# Mutating a minibinder against phosphoglycerate mutase

The target was phosphoglycerate mutase from Acidiphilium.

Target sequence: MASPPCPLALIRHPQPAIAAGLCYGRLDIGLTPAGHAAITPIIAQLAGHPATLVLTSPAQRCRILAEALGAARGIPVETDPRLQELDFGAWEGVAWNDVPRAALDAWAASPETFAPPGGESGAALLARVTAAYHDCLIQKRPAIIVSHGGPLRLLIALANGTRPDLLTPAPPLGSITLIADPARSMPAG

Starting binder sequence: RRKEFTEEQLRKISEAVTELYKKSDSQDVKPAYIFGEQVADADMAYSIYQIYLTPEELEKVEKKAE

Backbone model:
């Protein structure tokens, strides 16, 4: 091996406390009772992991789990805003049925470049997540990363050395993805 | 109005939409798949499917959750 591995554990927050059918990303939502109950099993599953820190989205639904992990393991918790979910801007908290159909059609037609009003595009999400991943590897510290579906599907691709793709399915709520030897180089764009 | 599905059931619905997309260039299924994957949340994806899919297509993918 040219360099020692830097294992990562990638965790999607458990069940968020939001009504069905609403758009959310940056809306700062906590966890349901079931989401809170999922924390203890997640901590137990990670007991043997060599992580020396927890990196987390600042969102409540992530921080609650991350702080519990940090406390249980006796390791620091650091927030990184680049791990936040897509910013849906003016659509935050709006029922999907109330979003103008023409705007949804525009997004479906241009998924990487469209941004909800006041929000961010998929390309912007990819850029900030890629930067966070790269900085994590430069620090060479095994980490637990707590984030959301949008960032995690991209982080998993980056860690596996595959091209990140906004059409890659997100991992399940509360899931843990273990990456023993995350990829160091990114393919040219 | 909206059927109540668990997160696991909603993910099975998303898988069924993905399979429909792979088999078809349907005008309804393509934007439902593309947009549903972009939102990266199974409940939000299901809302998108309800907007784009015909009643027959929606019923077909919902049966996969059962």
């Amino acid at each position: 091996m040219a360099s020692p591995p830097c294992p990562l554990a990638l965790i999607r927050h458990p069940q968020p406390a939001i009504a069905a059918g609403l758009c959310y990303g940056r809306l700062d939502i906590g966890l349901t009772p079931a989401g809170h109950a999922a924390i203890t099993p997640i901590i137990a599953q990670l007991a043997g992991h060599p992580a020396t820190l927890v990196l987390t989205s600042p969102a409540q639904r992530c921080r609650i789990l991350a702080e519990a992990l940090g406390a249980a393991r006796g390791i620091p918790v650091e927030t990184d805003p680049r791990l936040q979910e897509l910013d849906f801007g003016a659509w935050e908290g709006v029922a999907w049925n109330d979003v103008p159909r023409a705007a949804l059609d525009a997004w479906a037609a241009s998924p990487e470049t469209f941004a909800p009003p006041g929000g961010e595009s998929g390309a912007a999400l990819l850029a900030r997540v890629t930067a966070a991943y790269h900085d994590c590897l430069i620090q060479k510290r095994p980490a637990i990363i707590v984030s959301h579906g949008g960032p995690l599907r991209l982080l998993i691709a980056l860690a596996n050395g595959t091209r990140p793709d906004l059409l890659t399915p997100a991992p399940p709520l509360g899931s843990i993805t273990l990456i023993a030897d995350p990829a160091r180089s990114m393919p040219a764009g | 109005r909206r059927k109540e599905f668990t997160e696991e059931q909603l993910r099975k619905i998303s898988e069924a939409v993905t399979e429909l997309y792979k088999k078809s260039d349907s005008q309804d299924v393509k934007p439902a798949y593309i947009f549903g994957e972009q939102v990266a949340d199974a409940d939000m994806a299901y809302s998108i499917y309800q907007i784009y899919l015909t009643p027959e297509e929606l019923e077909k993918v919902e049966k996969k959750a059962e």

None of these binders was made or assayed; all structures and binding effects are predictions.

## Round 1: S47K

S47K, in the binder's third helix, was predicted to destabilize the complex severely. Ser47 had rested against the target's Trp96, whereas the lysine variant could not be placed on the target with confidence. A long, charged side chain may not fit beside that indole ring. The starting design remained the parent.

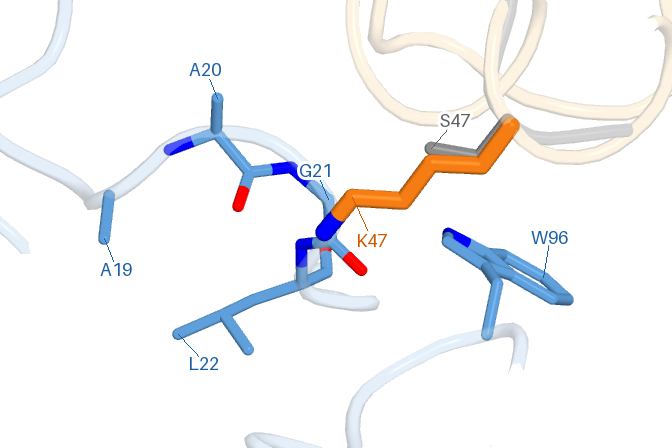
S47K overlaid on the parent's pose, with the old side chain gray, the new one orange, and target residues including Gly21 and Trp96 blue. Each close-up shows one of several predicted models, with close polar atoms joined by dashes; the text follows the consensus of the predictions, so the two can differ.

## Round 2: P31N

With P31N in the second helix, the design was far more likely to bind, by the model. Pro31 had only grazed the target's Ala108, while Asn31 settled against it. Elsewhere, binder Asp28 gained a salt bridge to target Arg101, although binder Gln38 and Ile51 lost touch with target Leu166 and Arg101, respectively. Removing proline's backbone constraint may have let the helix seat better. This variant became the parent.

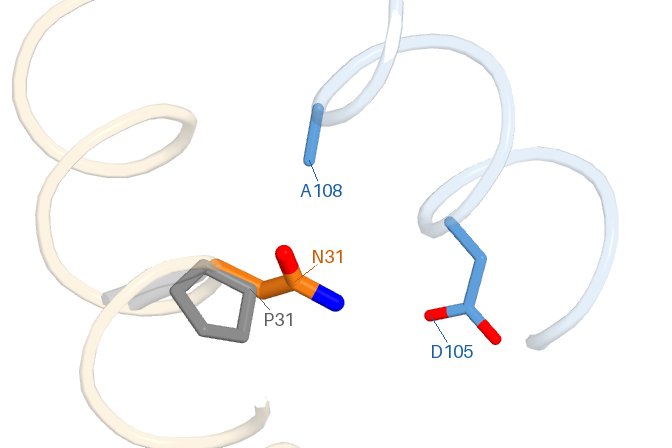
P31N beside the target's Asp105 and Ala108.

## Round 3: M44V

The third-helix mutation M44V made binding much less likely, by the model. Met44 had reached both Tyr24 and Trp96 of the target, but valine touched only Trp96. Binder Gln38 also lost its hydrogen bond to the backbone of target Pro111. A short, branched side chain probably could not span the aromatic rings as flexible methionine did, and Met44 stayed.

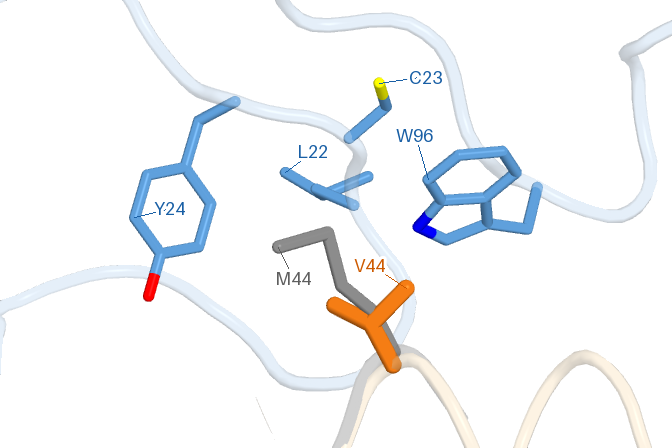
M44V with target residues Leu22, Cys23, Tyr24 and Trp96.

## Round 4: D28A

Predicted stability was about the same after D28A, in the second helix. Alanine gave up the salt bridge to target Arg101, while binder Asn31 gained a hydrogen bond to target Asp105. Either the bridge contributed little or the new bond offset its loss. The parent was kept.

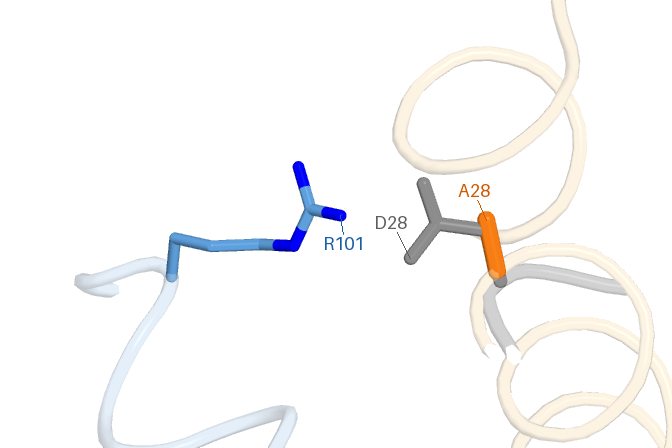
D28A and the target's Arg101.

## Round 5: Q38M

Q38M, in the second helix, was predicted to stabilize the complex. Like glutamine, methionine touched the target's Trp107, Pro111 and Leu167 and hydrogen-bonded to Arg153 through its own backbone. It lost the hydrogen bond to the Pro111 backbone but added contact with target Leu166. These largely nonpolar surroundings apparently suited a thioether better than an amide. The mutation was carried forward.

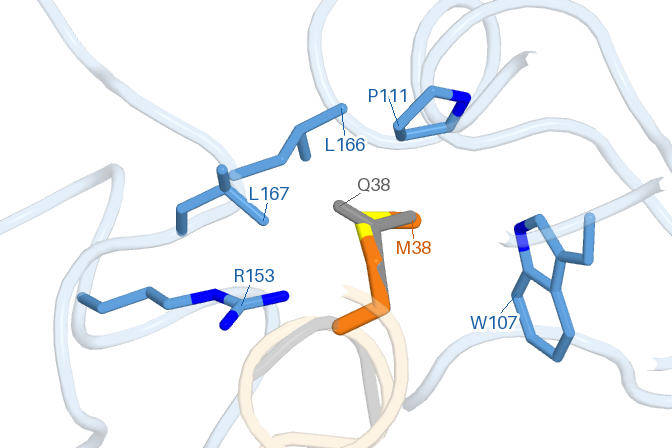
Q38M among target residues Trp107, Pro111, Arg153, Leu166 and Leu167.

## Round 6: F35L

By the model, F35L made the design more likely to bind. From the second helix, Phe35 had contacted the target's Trp96, Leu104 and Trp107. Leucine traded Trp96 for Ala108, and binder Val39 came into contact with target Trp107. The smaller side chain may have let the helix nestle into this hydrophobic patch. Leu35 became part of the parent.

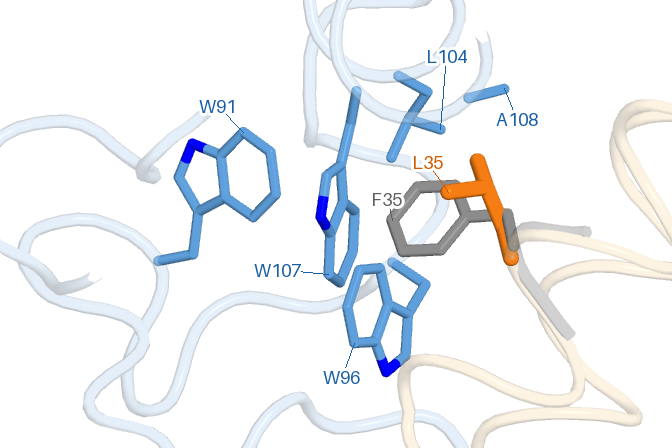
F35L with target residues including Trp96, Leu104, Trp107 and Ala108.

## Round 7: E7I

E7I, in the first helix, left predicted binding essentially unchanged. Glu7 had leaned on target Leu173 and hydrogen-bonded to its backbone. Isoleucine could not make that bond, but it still met Leu173 and also reached target Gln15, perhaps an even exchange. It was not adopted.

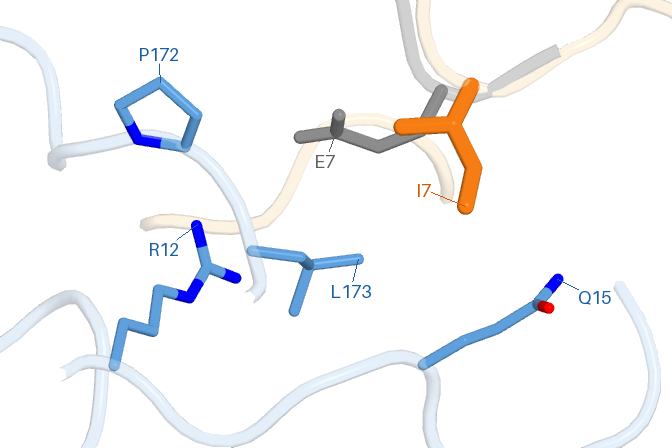
E7I near the target's Gln15, Pro172 and Leu173.

## Round 8: I48Y

The model predicted that I48Y, in the third helix, would destabilize the complex. Both side chains lay against target Trp96, but other contacts shifted. Binder Val39 lost Trp96, binder Glu37 lost target Pro169, and binder Glu7 lost its hydrogen bond. Binder Arg11 also approached the like-charged target Arg12.

New hydrogen bonds from binder Arg11 and Asn31, to the target's Ala170 backbone and Asp105, evidently did not compensate. The bulkier ring may have nudged the binder out of position, and the parent kept Ile48.

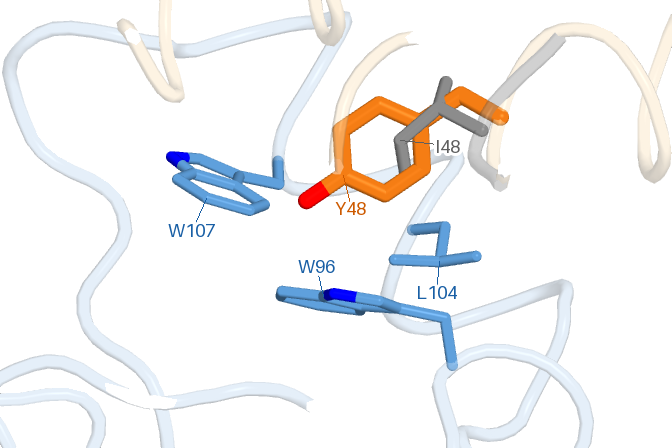
I48Y alongside the target's Trp96, Leu104 and Trp107.

## Round 9: Y33I

The second-helix mutation Y33I was predicted to be neutral. Tyr33 had merely brushed target Leu167, and isoleucine made no lasting contact, suggesting a peripheral position. Binder Asn31 gained a hydrogen bond to target Asp105, while binder Glu7 lost its bond to target Leu173 and binder Asp41 its packing against target Tyr24. The parent stood.

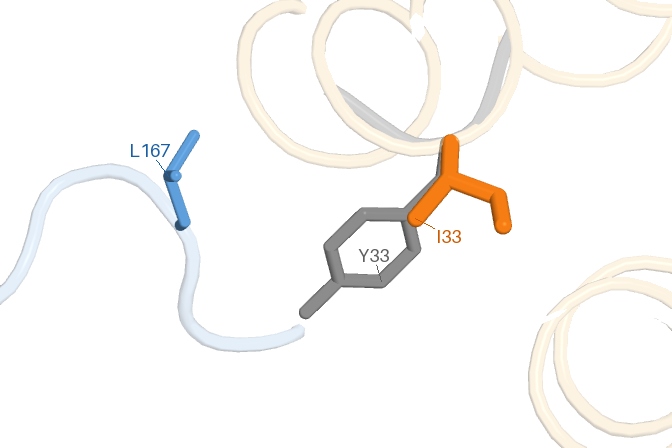
Y33I and the target's Leu167.

## Round 10: E37Q

With E37Q, also in the second helix, the design was about as likely to bind as the parent, by the model. Glutamine preserved the main-chain hydrogen bond to target Arg153 and the contact with Leu167, adding a bond to that leucine's backbone. Contact with target Pro169 disappeared, as did binder Glu7's hydrogen bond, so gains and losses may have cancelled. Glu37 was retained.

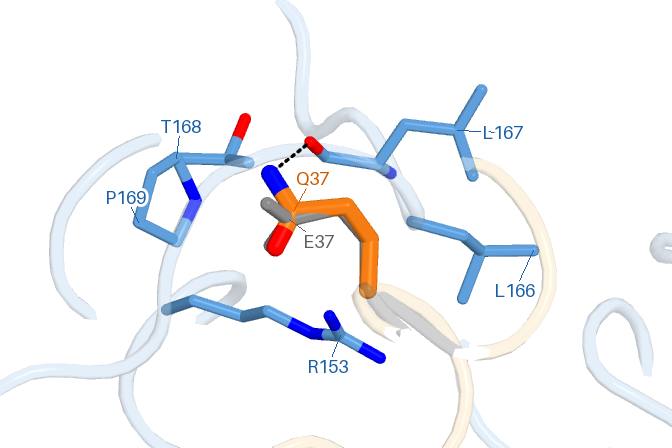
E37Q with target residues including Arg153, Leu167 and Pro169.

## Round 11: R11V

R11V, in the first helix, had no clear effect on predicted stability. Arg11 had rested on target Pro172, whereas the shorter valine found no steady partner, and binder Glu7 again lost its hydrogen bond. Neither interaction seemed to contribute much. The mutation was set aside.

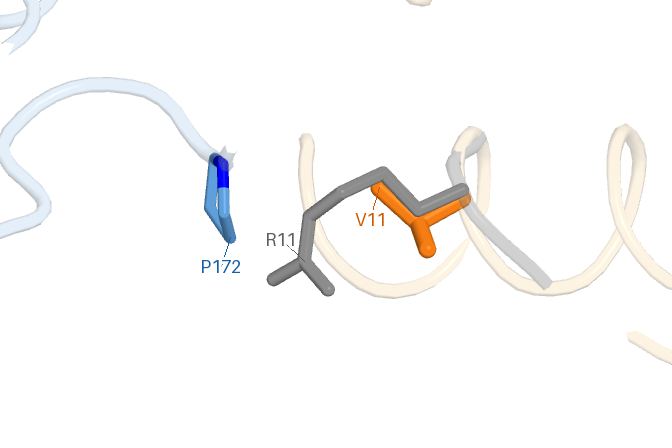
R11V and the target's Pro172.

## Round 12: D43L

Modelled binding held roughly level with D43L, in the third helix. Leucine kept aspartate's contact with target Ala20 but could not hydrogen-bond to the Gly21 backbone. That bond may have been worth little, since water competes for such partners. Asp43 stayed in the parent.

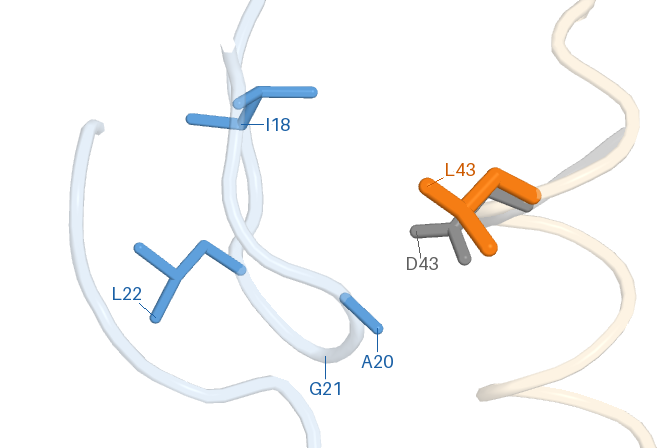
D43L beside the target's Ile18, Ala20, Gly21 and Leu22.

## Round 13: E7D

E7D was predicted neither to stabilize nor to destabilize the complex appreciably. Though shorter by a methylene, aspartate still touched target Leu173 and hydrogen-bonded to its backbone. The same charge and contacts plausibly explained the result, and the parent was unchanged.

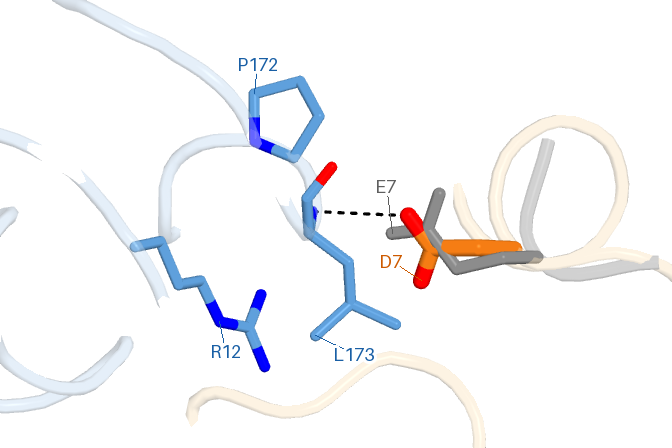
E7D near the target's Arg12, Pro172 and Leu173.

## Round 14: E37A

After E37A, the modelled likelihood of binding was much the same. Alanine kept the contact with target Leu167 and the hydrogen bond to Arg153, which required only the binder's backbone. It lost target Pro169, and binder Asp41 no longer lay against target Tyr24. The glutamate side chain appeared dispensable, but the mutation was not carried forward.

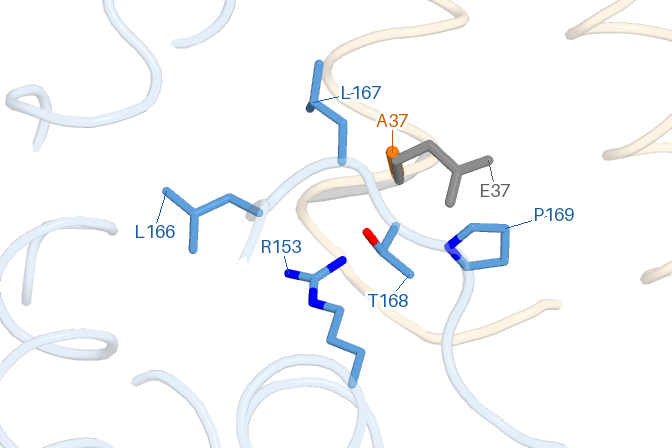
E37A with target residues including Arg153, Leu167 and Pro169.

## Round 15: L35Y

L35Y left the design less likely to bind, by the model. Tyrosine kept leucine's contacts with the target's Leu104, Trp107 and Ala108 and added hydrogen bonds to their backbones. Binder Val39 gained target Phe88, but binder Asp41 and Tyr52 lost their packing against target Tyr24 and Leu104, respectively. As with phenylalanine, an aromatic ring may have been too bulky here, even with extra hydrogen bonds. Leu35 remained.

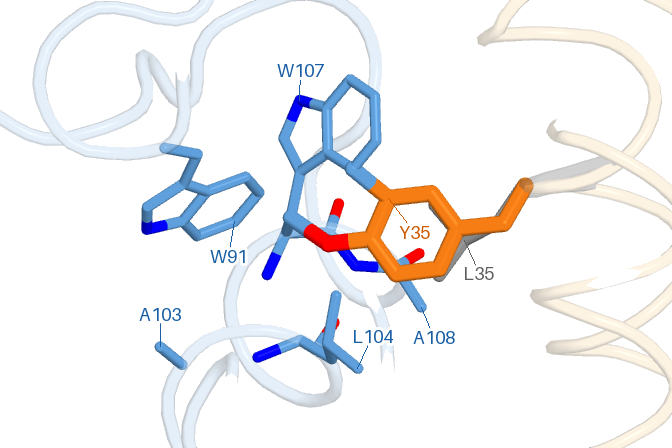
L35Y among target residues including Leu104, Trp107 and Ala108.

## Round 16: E7Q

Predicted stability hardly moved with E7Q. Glutamine stayed against target Leu173 without the hydrogen bond, and binder Arg11 lost contact with target Pro172. Together with the isoleucine and aspartate variants, this suggested that position 7 needed neither its charge nor its hydrogen bond. The parent was retained.

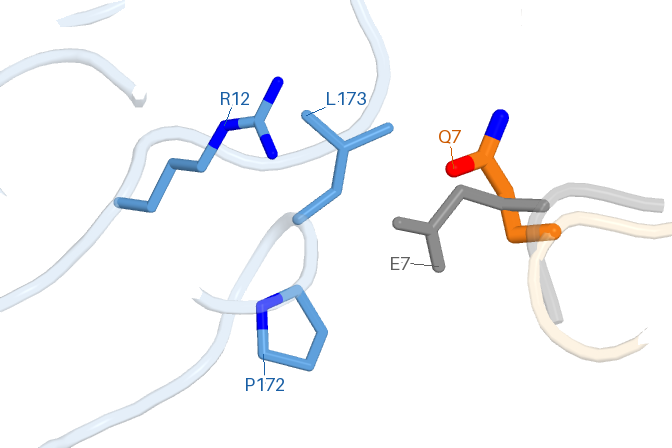
E7Q beside the target's Arg12, Pro172 and Leu173.

## P31N/F35L/Q38M

The best design combined P31N/F35L/Q38M. By the model, it was far more likely to bind than the starting design, and its interface was predicted with confidence.

Final binder sequence: RRKEFTEEQLRKISEAVTELYKKSDSQDVKNAYILGEMVADADMAYSIYQIYLTPEELEKVEKKAE

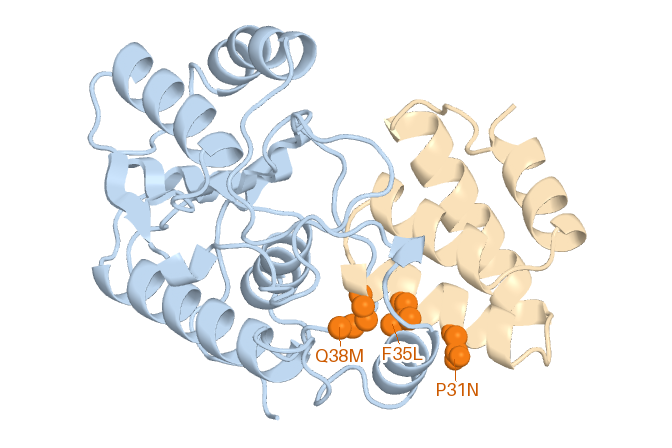
The whole complex, with the target pale blue, the binder pale orange and the P31N/F35L/Q38M side chains as orange spheres.

## What this target wants from a binder

The predictions favored well-fitted nonpolar side chains against the target's hydrophobic surface. On the binder's second helix, that meant leucine at 35, facing target Leu104, Trp107 and Ala108, and methionine at 38, reaching target Pro111, Leu166 and Leu167. Asparagine was strongly preferred to proline at 31. On the third helix, around target Trp96, they favored a long, flexible methionine at 44, a small serine at 47 and an aliphatic isoleucine at 48.

The final model also joined binder Asp41 to target Arg12 by a salt bridge and binder Tyr52 to target Asp105 by hydrogen bonding, though neither position was varied. Binder positions 7, 11, 28, 33, 37 and 43 tolerated the mutations tried without clear gain.

The predictions argued against proline at 31, aromatic rings at 35, valine at 44, lysine at 47 and tyrosine at 48. Overall, they appeared to reward side-chain size and shape more than added hydrogen bonds.